The target was TRAF3-interacting protein 1 from Neoptera, possibly a single domain of it, and the binder was a nanobody. The site comprised a helical face of the target and a neighbouring loop.

Target sequence: MTDEVRPEVIKKTQDLLGKYFKKPPLTEKLLRKPPFRFLHDIITAIIKETGFLKGLFTDEELNSDNIKDKEGKLAFLTKLIDVVKLISGANLTVRASKIVSGQEPTKTNELLQAIGKALDKK

Starting nanobody: QVQLQESGGGLVQAGGSLRLSCAASGSISSLYWLGWYRQAPGKQRELVAVIANGIPYYADSVKGRFTISRDNAKNTVYLQMDSLRPEDTAVYYCNAYRRSDPSRQYWGQGTQVTVSS

In silico complex, binder last:
């Protein structure tokens, strides 16, 4: 149970983010162990639907076909974490290496929740 | 290859101002990301301000007090820090990377800012 995401954490992520985009769907399965592609799709959707974070990522970074190896995923996620800390002020402990390996999904959900909270304030 | 060197740090009283400079050895016009991080003792390094694709962004803790700018002719990025507080005490680092290779980052060696009460 050390890596299991509690149902209330999943619900909170869905409530905070689900109102801002229709795709990707924020399913319980994906939020229990978020793959890189799912997280990338969320960021792309937020920029497209709200304009939030626009300009902080290059067009190259927003094309998932350009991010296929572990190094590229780590670079994208490290930047994302830094950007979310910047704009939300949240004290996030999530690490890019844990996200890529599918570990500590509760912390990945906390990252997503921080994005939703920052969107609520804009 | 881009080399970055910070200057302008020092000791200043609370309420004072400092202007940090980051001189680049190559043209900054090709750089997508030009940012300032800071790290206080015992804390994680945090992004304070960035010009990304020509647009400035600021952490909430410094918004309205700090101003990031760039001078392409001088290959220099500036951080104007006004209304300084003791919690702004940190080593400040300049950071940059190119649009074409965001995994390759360039870092300065850091400049100490100390704000006394």
């Amino acid at each position: 149970m050390t890596d299991e995401v509690r149902p209330e954490v999943i619900k909170k992520t869905q409530d905070l983010l689900g109102k801002y985009f229709k795709k990707p769907p924020l399913t319980e399965k994906l939020l229990r162990k978020p793959p890189f592609r799912f997280l990338h799709d969320i960021i792309t959707a937020i920029i497209k639907e709200t304009g939030f974070l626009k300009g902080l990522f290059t067009d190259e970074e927003l094309n998932s076909d350009n991010i296929k190896d572990k190094e590229g995923k780590l670079a994208f996620l490290t930047k994302l974490i830094d950007v979310v800390k910047l704009i939300s002020g949240a004290n996030l402990t999530v690490r890019a290496s844990k996200i890529v390996s599918g570990q500590e999904p509760t912390k990945t959900n906390e990252l997503l929740q921080a994005i939703g909270k920052a969107l609520d304030k804009k | 290859q881009v080399q970055l060197q910070e200057s302008g740090g020092g000791l200043v009283q609370a309420g004072g101002s400092l202007r940090l400079s980051c001189a680049a050895s190559g043209s900054i016009s090709s750089l997508y990301w030009l940012g300032w991080y800071r790290q206080a003792p015992g804390k994680q390094r945090e992004l304070v301000a960035v010009i990304a694709n020509g647009i400035p962004y600021y952490a909430d803790s410094v918004k309205g007090r700090f101003t990031i700018s760039r001078d392409n002719a001088k290959n220099t990025v500036y951080l104007q820090m006004d209304s300084l507080r003791p919690e702004d005490t940190a080593v400040y680092y300049c950071n940059a990377y190119r649009r074409s290779d965001p995994s390759r980052q360039y870092w300065g060696q850091g400049t100490q800012v100390t704000v006394s009460s």

Residues are numbered sequentially along each chain, not by an antibody scheme. Every structure and binding change here was computed, not measured in the lab.

At the start, the binder's Trp33 in CDR1 rested against Lys79 and Val83 of the target helix, and framework Leu47 met target Leu86. In CDR2, Ala52 and Tyr57 lay against Leu56 of the target loop, and Tyr57 also hydrogen-bonded to the backbone of target Lys54. Each trial altered the best design so far, called the baseline, and was compared with it.

The first trial, Y32W in CDR1, lowered predicted affinity. The binder's Tyr32 had only grazed target Phe57 and Lys79, whereas tryptophan settled against target Phe57 and Thr58. A larger ring thus made closer contact with the loop without improving the design, and tyrosine stayed.

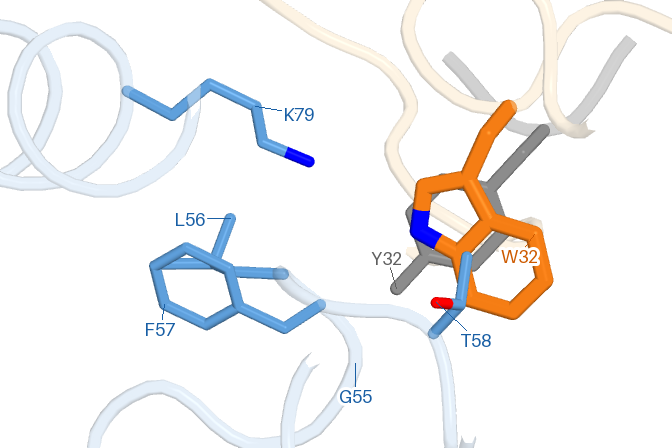
Y32W is shown with the old side chain in gray, the new one in orange and target residues, including Phe57, Thr58 and Lys79, in blue. Only one of the repeated predictions is pictured each time, with dashes for its possible hydrogen bonds; a bond that most other predictions lack is treated as absent in the text.

A59F in CDR2 underperformed badly in silico. The binder's Ala59 had been just within reach of target Leu86, and with phenylalanine the nanobody could not be placed reliably. There may have been too little room for a ring where a methyl group had sat.

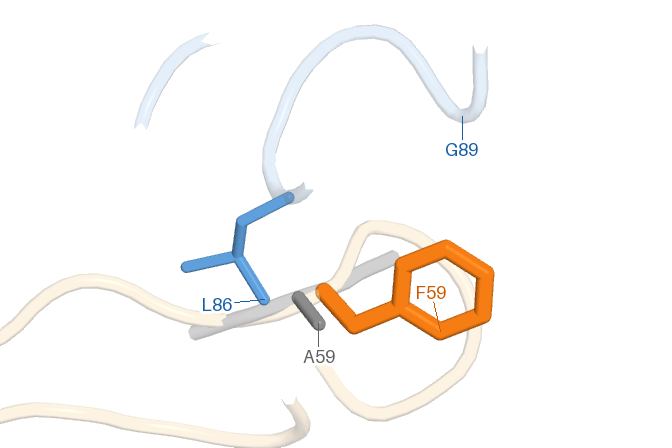
A59F is shown beside target Leu86 and Gly89.

With Y57F, also in CDR2, predicted affinity was higher. Removing the hydroxyl cost the hydrogen bond to the backbone of target Lys54, but the ring kept its contact with target Leu56 and added Val83. A wholly nonpolar ring plausibly suited these aliphatic neighbours better, since a hydrogen bond does not always repay the cost of taking a polar group out of water. Y57F entered the baseline.

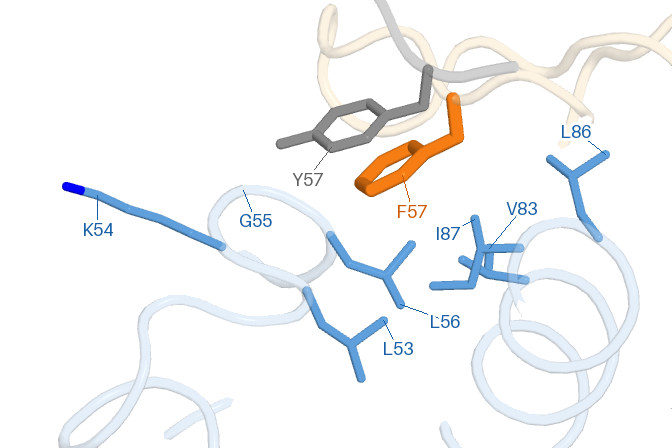
Y57F appears among target residues including Lys54, Leu56 and Val83.

Y32K sent predicted affinity far lower. In the new baseline, the binder's Tyr32 hydrogen-bonded to target Glu61 and Lys79 and lay against both, as well as Ala75. Lysine held no stable contact, and a new one between binder Asn53 and target Thr58 did not compensate. Losing the ring's interactions probably hurt, and a positive charge near target Lys79 may have added to the cost.

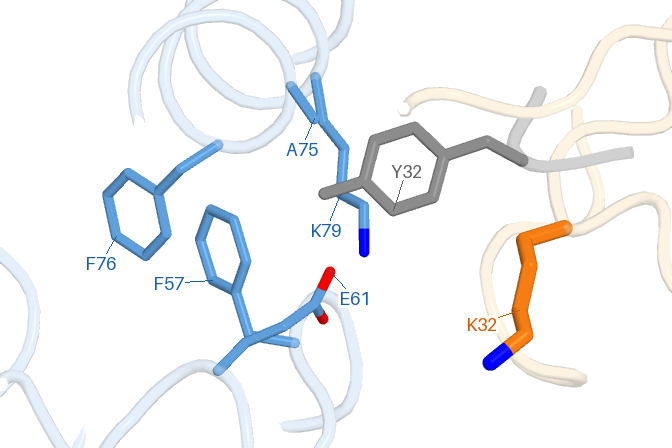
Y32K is drawn with target residues including Glu61, Ala75 and Lys79.

In CDR3, S100T underperformed the baseline by a wide margin in silico. The binder's Ser100 had only brushed target Glu71, and threonine found no lasting partner. Elsewhere, binder Tyr32 lost its packing against target Glu61 and Ala75, and binder Asn53 lost a hydrogen bond to the backbone of target Leu56. The extra methyl group seems to have acted indirectly, perhaps through the shape of CDR3.

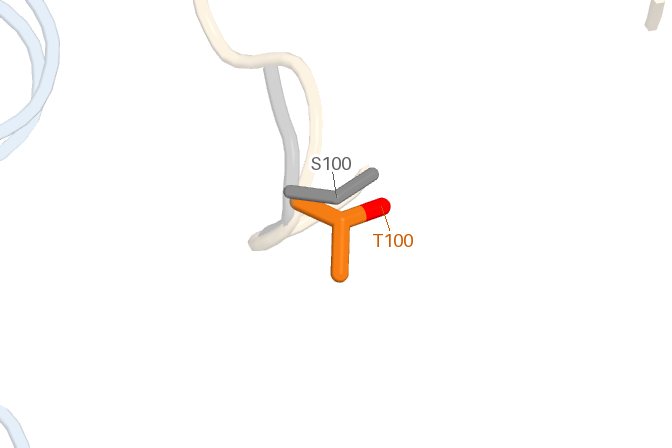
S100T is shown with the old binder laid onto the new pose and no target residue near enough to draw.

Predicted affinity was also much lower with Y58W in CDR2. The binder's Tyr58 had sat at the fringe of target Leu86 and Ile87, and the tryptophan variant had no dependable binding arrangement. The bulkier ring may have been hard to accommodate, though no contacts were available to confirm this.

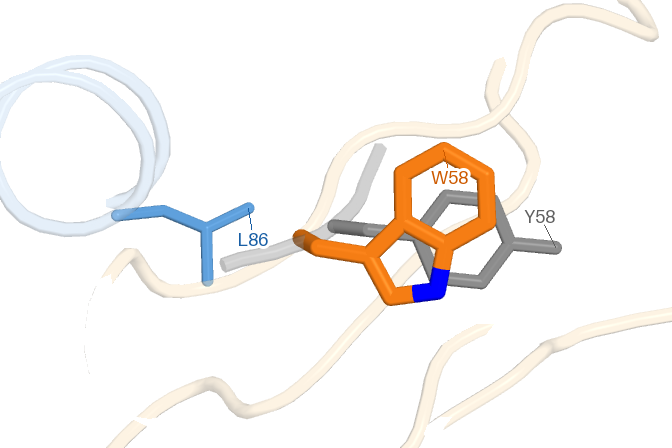
Y58W is shown next to target Leu86.

S100R brought a large drop in predicted affinity. Arginine formed a salt bridge with target Asp69, where serine had offered only a marginal touch on Glu71. However, binder Tyr32 came away from target Ala75, binder Tyr97 left target Thr78, and binder Asn53 lost its bond to the target loop. One attractive charge pair apparently could not offset these losses.

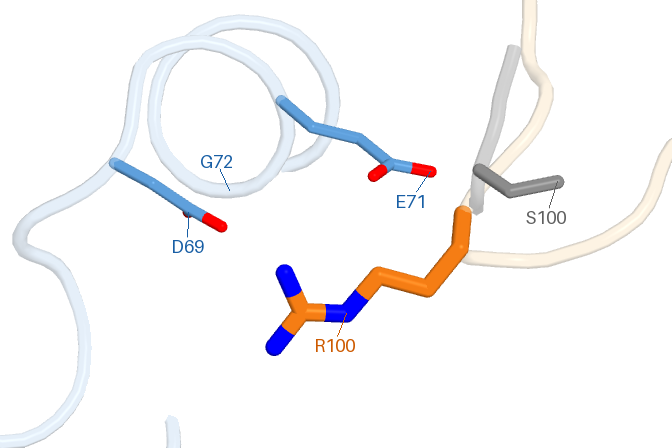
S100R appears with target Asp69, Glu71 and Gly72.

The CDR2 pair I55V and Y58D underperformed in silico. Valine lay against target Gly55 as isoleucine had, and aspartate remained as peripheral to target Leu86 and Ile87 as tyrosine. Binder Tyr32 and Tyr37 gained hydrogen bonds to the target's Leu56 backbone and Asp82, respectively, while Tyr32 lost packing and binder Asn53 lost its backbone bond. Neither substitution could be blamed individually.

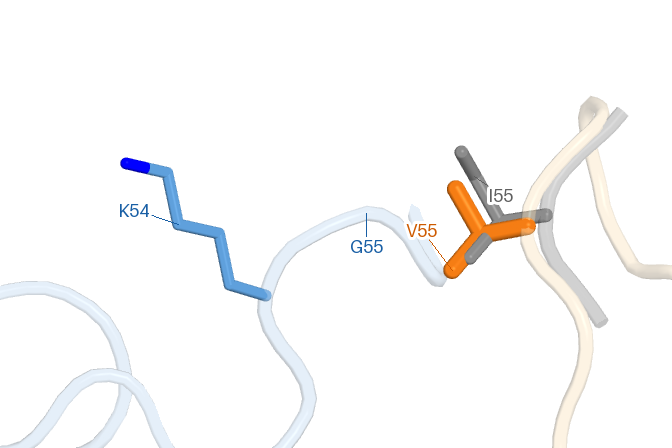
I55V is drawn beside target Lys54 and Gly55.

S100P gave lower predicted affinity. Proline made no persistent contact, and the surrounding interface rearranged: binder Tyr32 traded target Ala75 for Thr58, and binder Trp33 traded target Asp82 for Leu56. As with threonine and arginine, binder Asn53 lost its bond to the target loop. Serine's value therefore seemed to lie more in the conformation it allowed than in its faint contact with target Glu71.

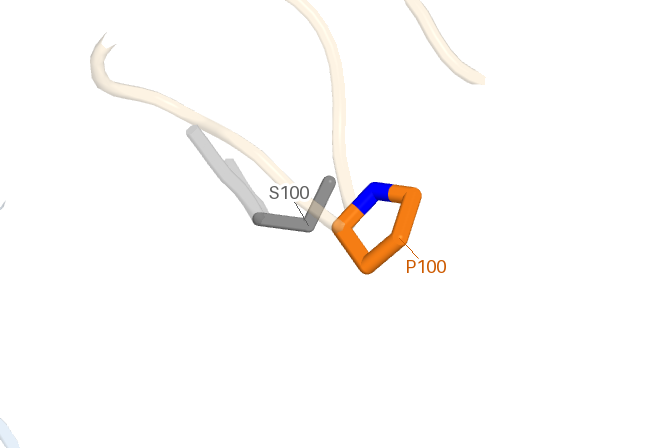
S100P is shown with the old binder superimposed on the new pose and no target residue within drawing range.

Combining Y32D with S100R left predicted affinity far below the baseline. Aspartate kept none of tyrosine's contacts with target Glu61, Ala75 and Lys79, and arginine merely skimmed the region around target Asp69. Binder Arg99 gained contact with target Lys79, but binder Tyr97 and Pro102 lost their packing on target Thr78, Leu74 and Ala75. Both CDR1 and CDR3 had given up contacts, which probably explains the decline.

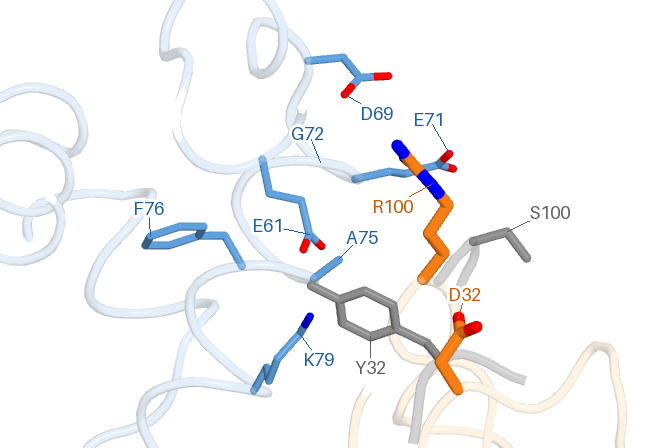
Y32D and S100R appear with target residues including Glu61, Asp69, Ala75 and Lys79.

Y97R in CDR3 outperformed the baseline in silico. The binder's Tyr97 had rested on target Thr78, whereas arginine lay against target Lys79, despite their like charges, and the nanobody shifted. Framework Tyr37 now touched and hydrogen-bonded to target Asp82, while binder Tyr32 moved its packing from target Glu61, Ala75 and Lys79 to Thr58. The benefit may have come from this overall repositioning, since the local charge pairing looked unfavourable. Y97R was carried forward alongside Y57F.

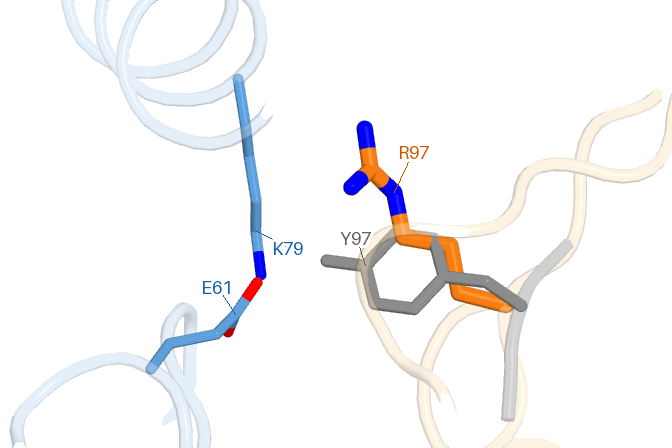
Y97R is shown near target Glu61 and Lys79, with the old binder laid onto the new pose.

Together, Y32H and F57G made predicted affinity much lower. Histidine preserved tyrosine's contact with target Thr58 and its hydrogen bond to Lys79. Glycine lost the ring's packing on target Leu56 and scarcely reached Leu86. Removal of that hydrophobic side chain was the likelier cause, although the trial did not separate the two substitutions.

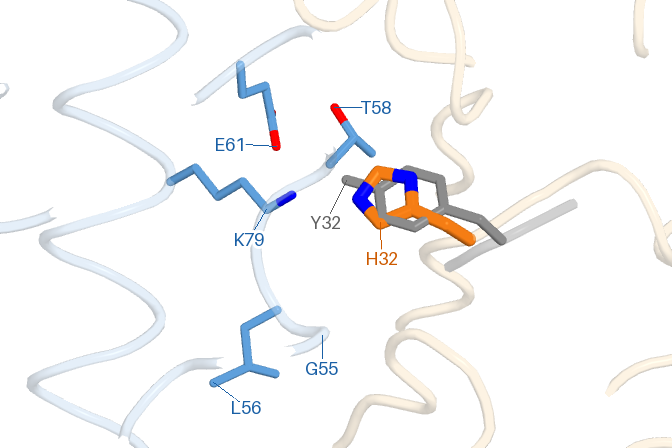
Y32H is drawn with target residues including Thr58, Glu61 and Lys79.

R99S in CDR3 strongly underperformed in silico. The binder's Arg99 had made glancing contact with target Glu60, and serine had no steady partner. The nanobody moved, bringing its Trp33 onto target Asp82 and its Ile55 onto target Gly55, but breaking the hydrogen bonds from its Tyr32 and Tyr37 to target Lys79 and Asp82. Those losses may have outweighed the new packing.

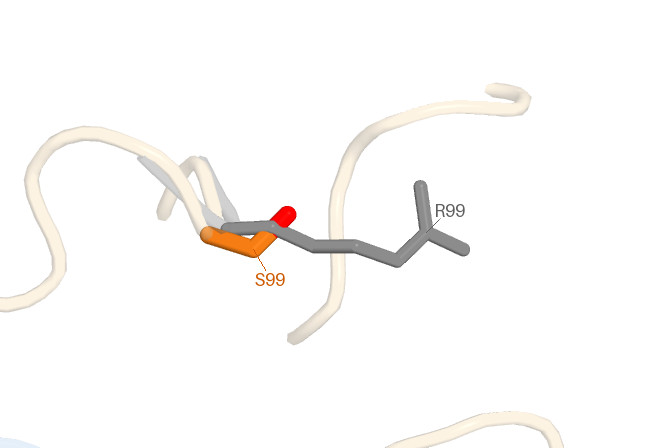
R99S is shown with the old binder overlaid on the new pose and no target residue close enough to include.

Y32D alone left predicted affinity about unchanged. Aspartate replaced tyrosine's hydrogen bond to target Lys79 with a salt bridge, but gave up target Thr58 and sat near the similarly charged Glu61. Binder Trp33, Ile55 and Phe57 gained packing, while framework Tyr37 and Gln44 lost bonds to target Asp82 and Lys85. Gains and losses appeared to cancel, and the baseline was retained.

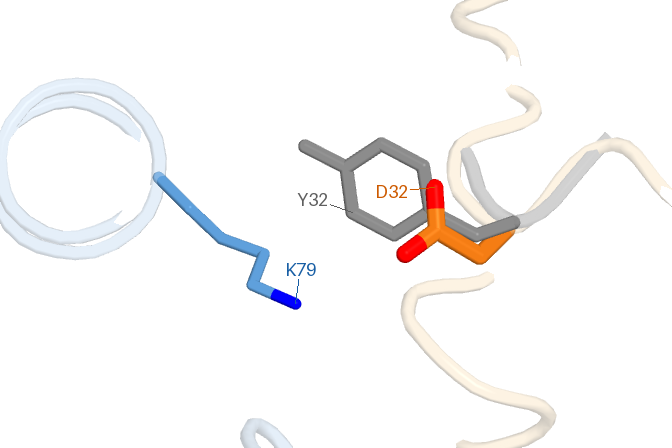
Y32D appears beside target Lys79, with the old binder laid onto the new pose.

Pairing Y32F with S100R lowered predicted affinity. Phenylalanine lay along target Leu56, Phe57 and Thr58 but had no hydroxyl to bond with Lys79. Arginine lost serine's slight touch on target Glu60, and binder Asn53 lost its hydrogen bond to the backbone of target Gly55. The missing polar contacts may have mattered, but either substitution could have been responsible.

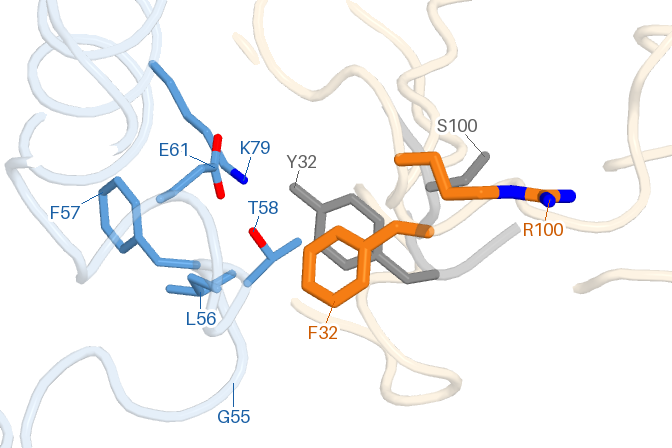
Y32F and S100R are drawn with target residues including Leu56, Phe57, Thr58 and Lys79.

Y32D and R99S together outperformed the baseline in silico. The nanobody shifted so that its Asp32, unlike the tyrosine, had no stable contact, while its Ser99 lay against target Lys79 instead of near Glu60. Binder Trp33 gained target Asp82, binder Ile55 gained target Gly55, and binder Phe57 gained target Val83, at the expense of the framework bonds from Tyr37 and Gln44.

On this same baseline, Y32D alone had been neutral and R99S alone very harmful, so the improvement belonged to the combination. Two smaller side chains may have let the nanobody settle differently, but similar packing gains had appeared with Y32D alone, so the contacts do not fully explain the result. Both substitutions were kept.

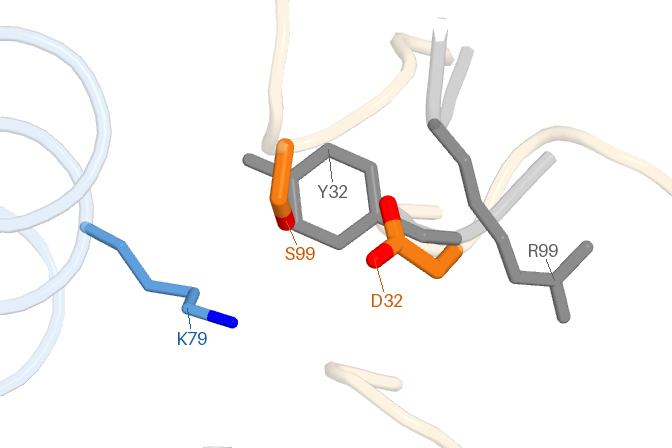
Y32D and R99S are shown with target Lys79, the old binder superimposed on the new pose.

With N53Y and F57Y in CDR2, predicted affinity fell steeply. The binder's Asn53 had hydrogen-bonded to the backbone of target Gly55. In a shifted pose, its replacement lay against target Leu56, Lys79, Asp82 and Val83 and bonded to Asp82, while the ring at binder position 57 exchanged target Leu56 for Leu86. Binder Trp33 lost target Lys79 and Val83, and binder Ser99 also lost Lys79. The new Tyr53 may have displaced Trp33 from its place on the helix, though its effect was not isolated.

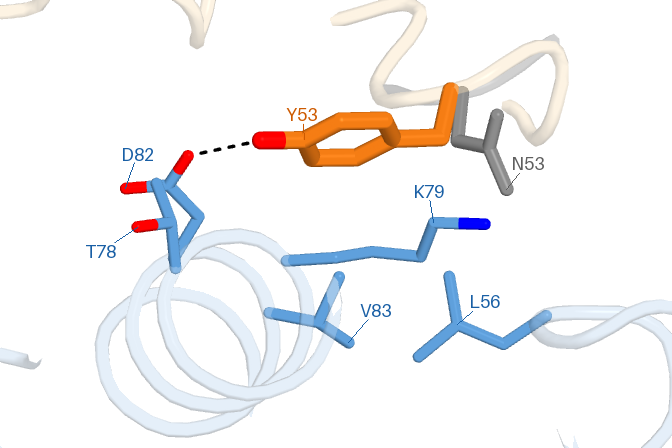
N53Y appears with target Leu56, Thr78, Lys79, Asp82 and Val83, the old binder laid onto the new pose.

V50F with N53S, both in CDR2, underperformed severely in silico. The binder's Val50 had lightly touched target Leu86 and its Asn53 had bonded to the target loop, but the variant yielded no trustworthy pose. Crowding by phenylalanine and the shorter reach of serine were both possible causes.

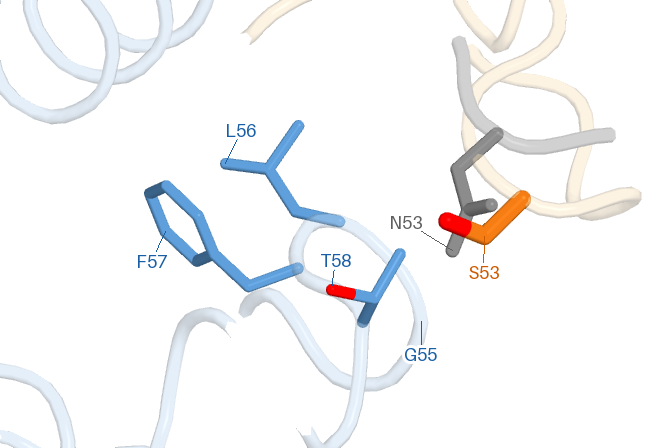
N53S is drawn beside target Gly55, Leu56, Phe57 and Thr58.

The best design overall carried Y32D, Y57F, Y97R and R99S. Its predicted affinity was far higher than that of the starting nanobody, and its interface was modelled with confidence.

Final nanobody: QVQLQESGGGLVQAGGSLRLSCAASGSISSLDWLGWYRQAPGKQRELVAVIANGIPFYADSVKGRFTISRDNAKNTVYLQMDSLRPEDTAVYYCNARRSSDPSRQYWGQGTQVTVSS

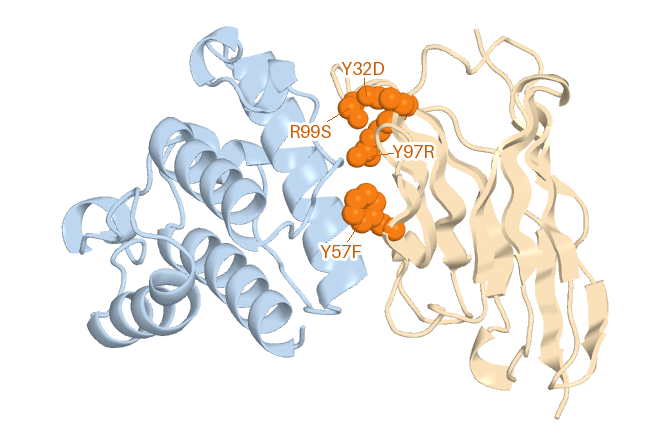
The whole final complex is shown with the target in pale blue, the binder in pale orange and the side chains that differ from the start as orange spheres.

Against this target, the predictions favoured a hydrophobic centre spanning the helix and loop. Binder position 57 did best with a nonpolar aromatic ring, which covered target Leu56, Val83 and Ile87. Binder Trp33 spread across target Lys79, Asp82 and Val83, supported by binder Leu47 on target Leu86 and binder Pro102 on target Ala75 and Thr78. At the loop, binder Ile55 lay against target Gly55 while binder Asn53 bonded to its backbone. Binder position 97 favoured arginine, which in the final pose formed a salt bridge with target Asp82, and a small serine at binder position 99 suited target Lys79 only when accompanied by Asp32.

The predictions disfavoured larger rings at binder positions 58 and 59, every tested replacement of Ser100, and the paired substitutions that removed Asn53 or Phe57 from the binder. They also favoured judging the interface as a whole, since a new salt bridge or extra packing often failed to help when established contacts were lost elsewhere.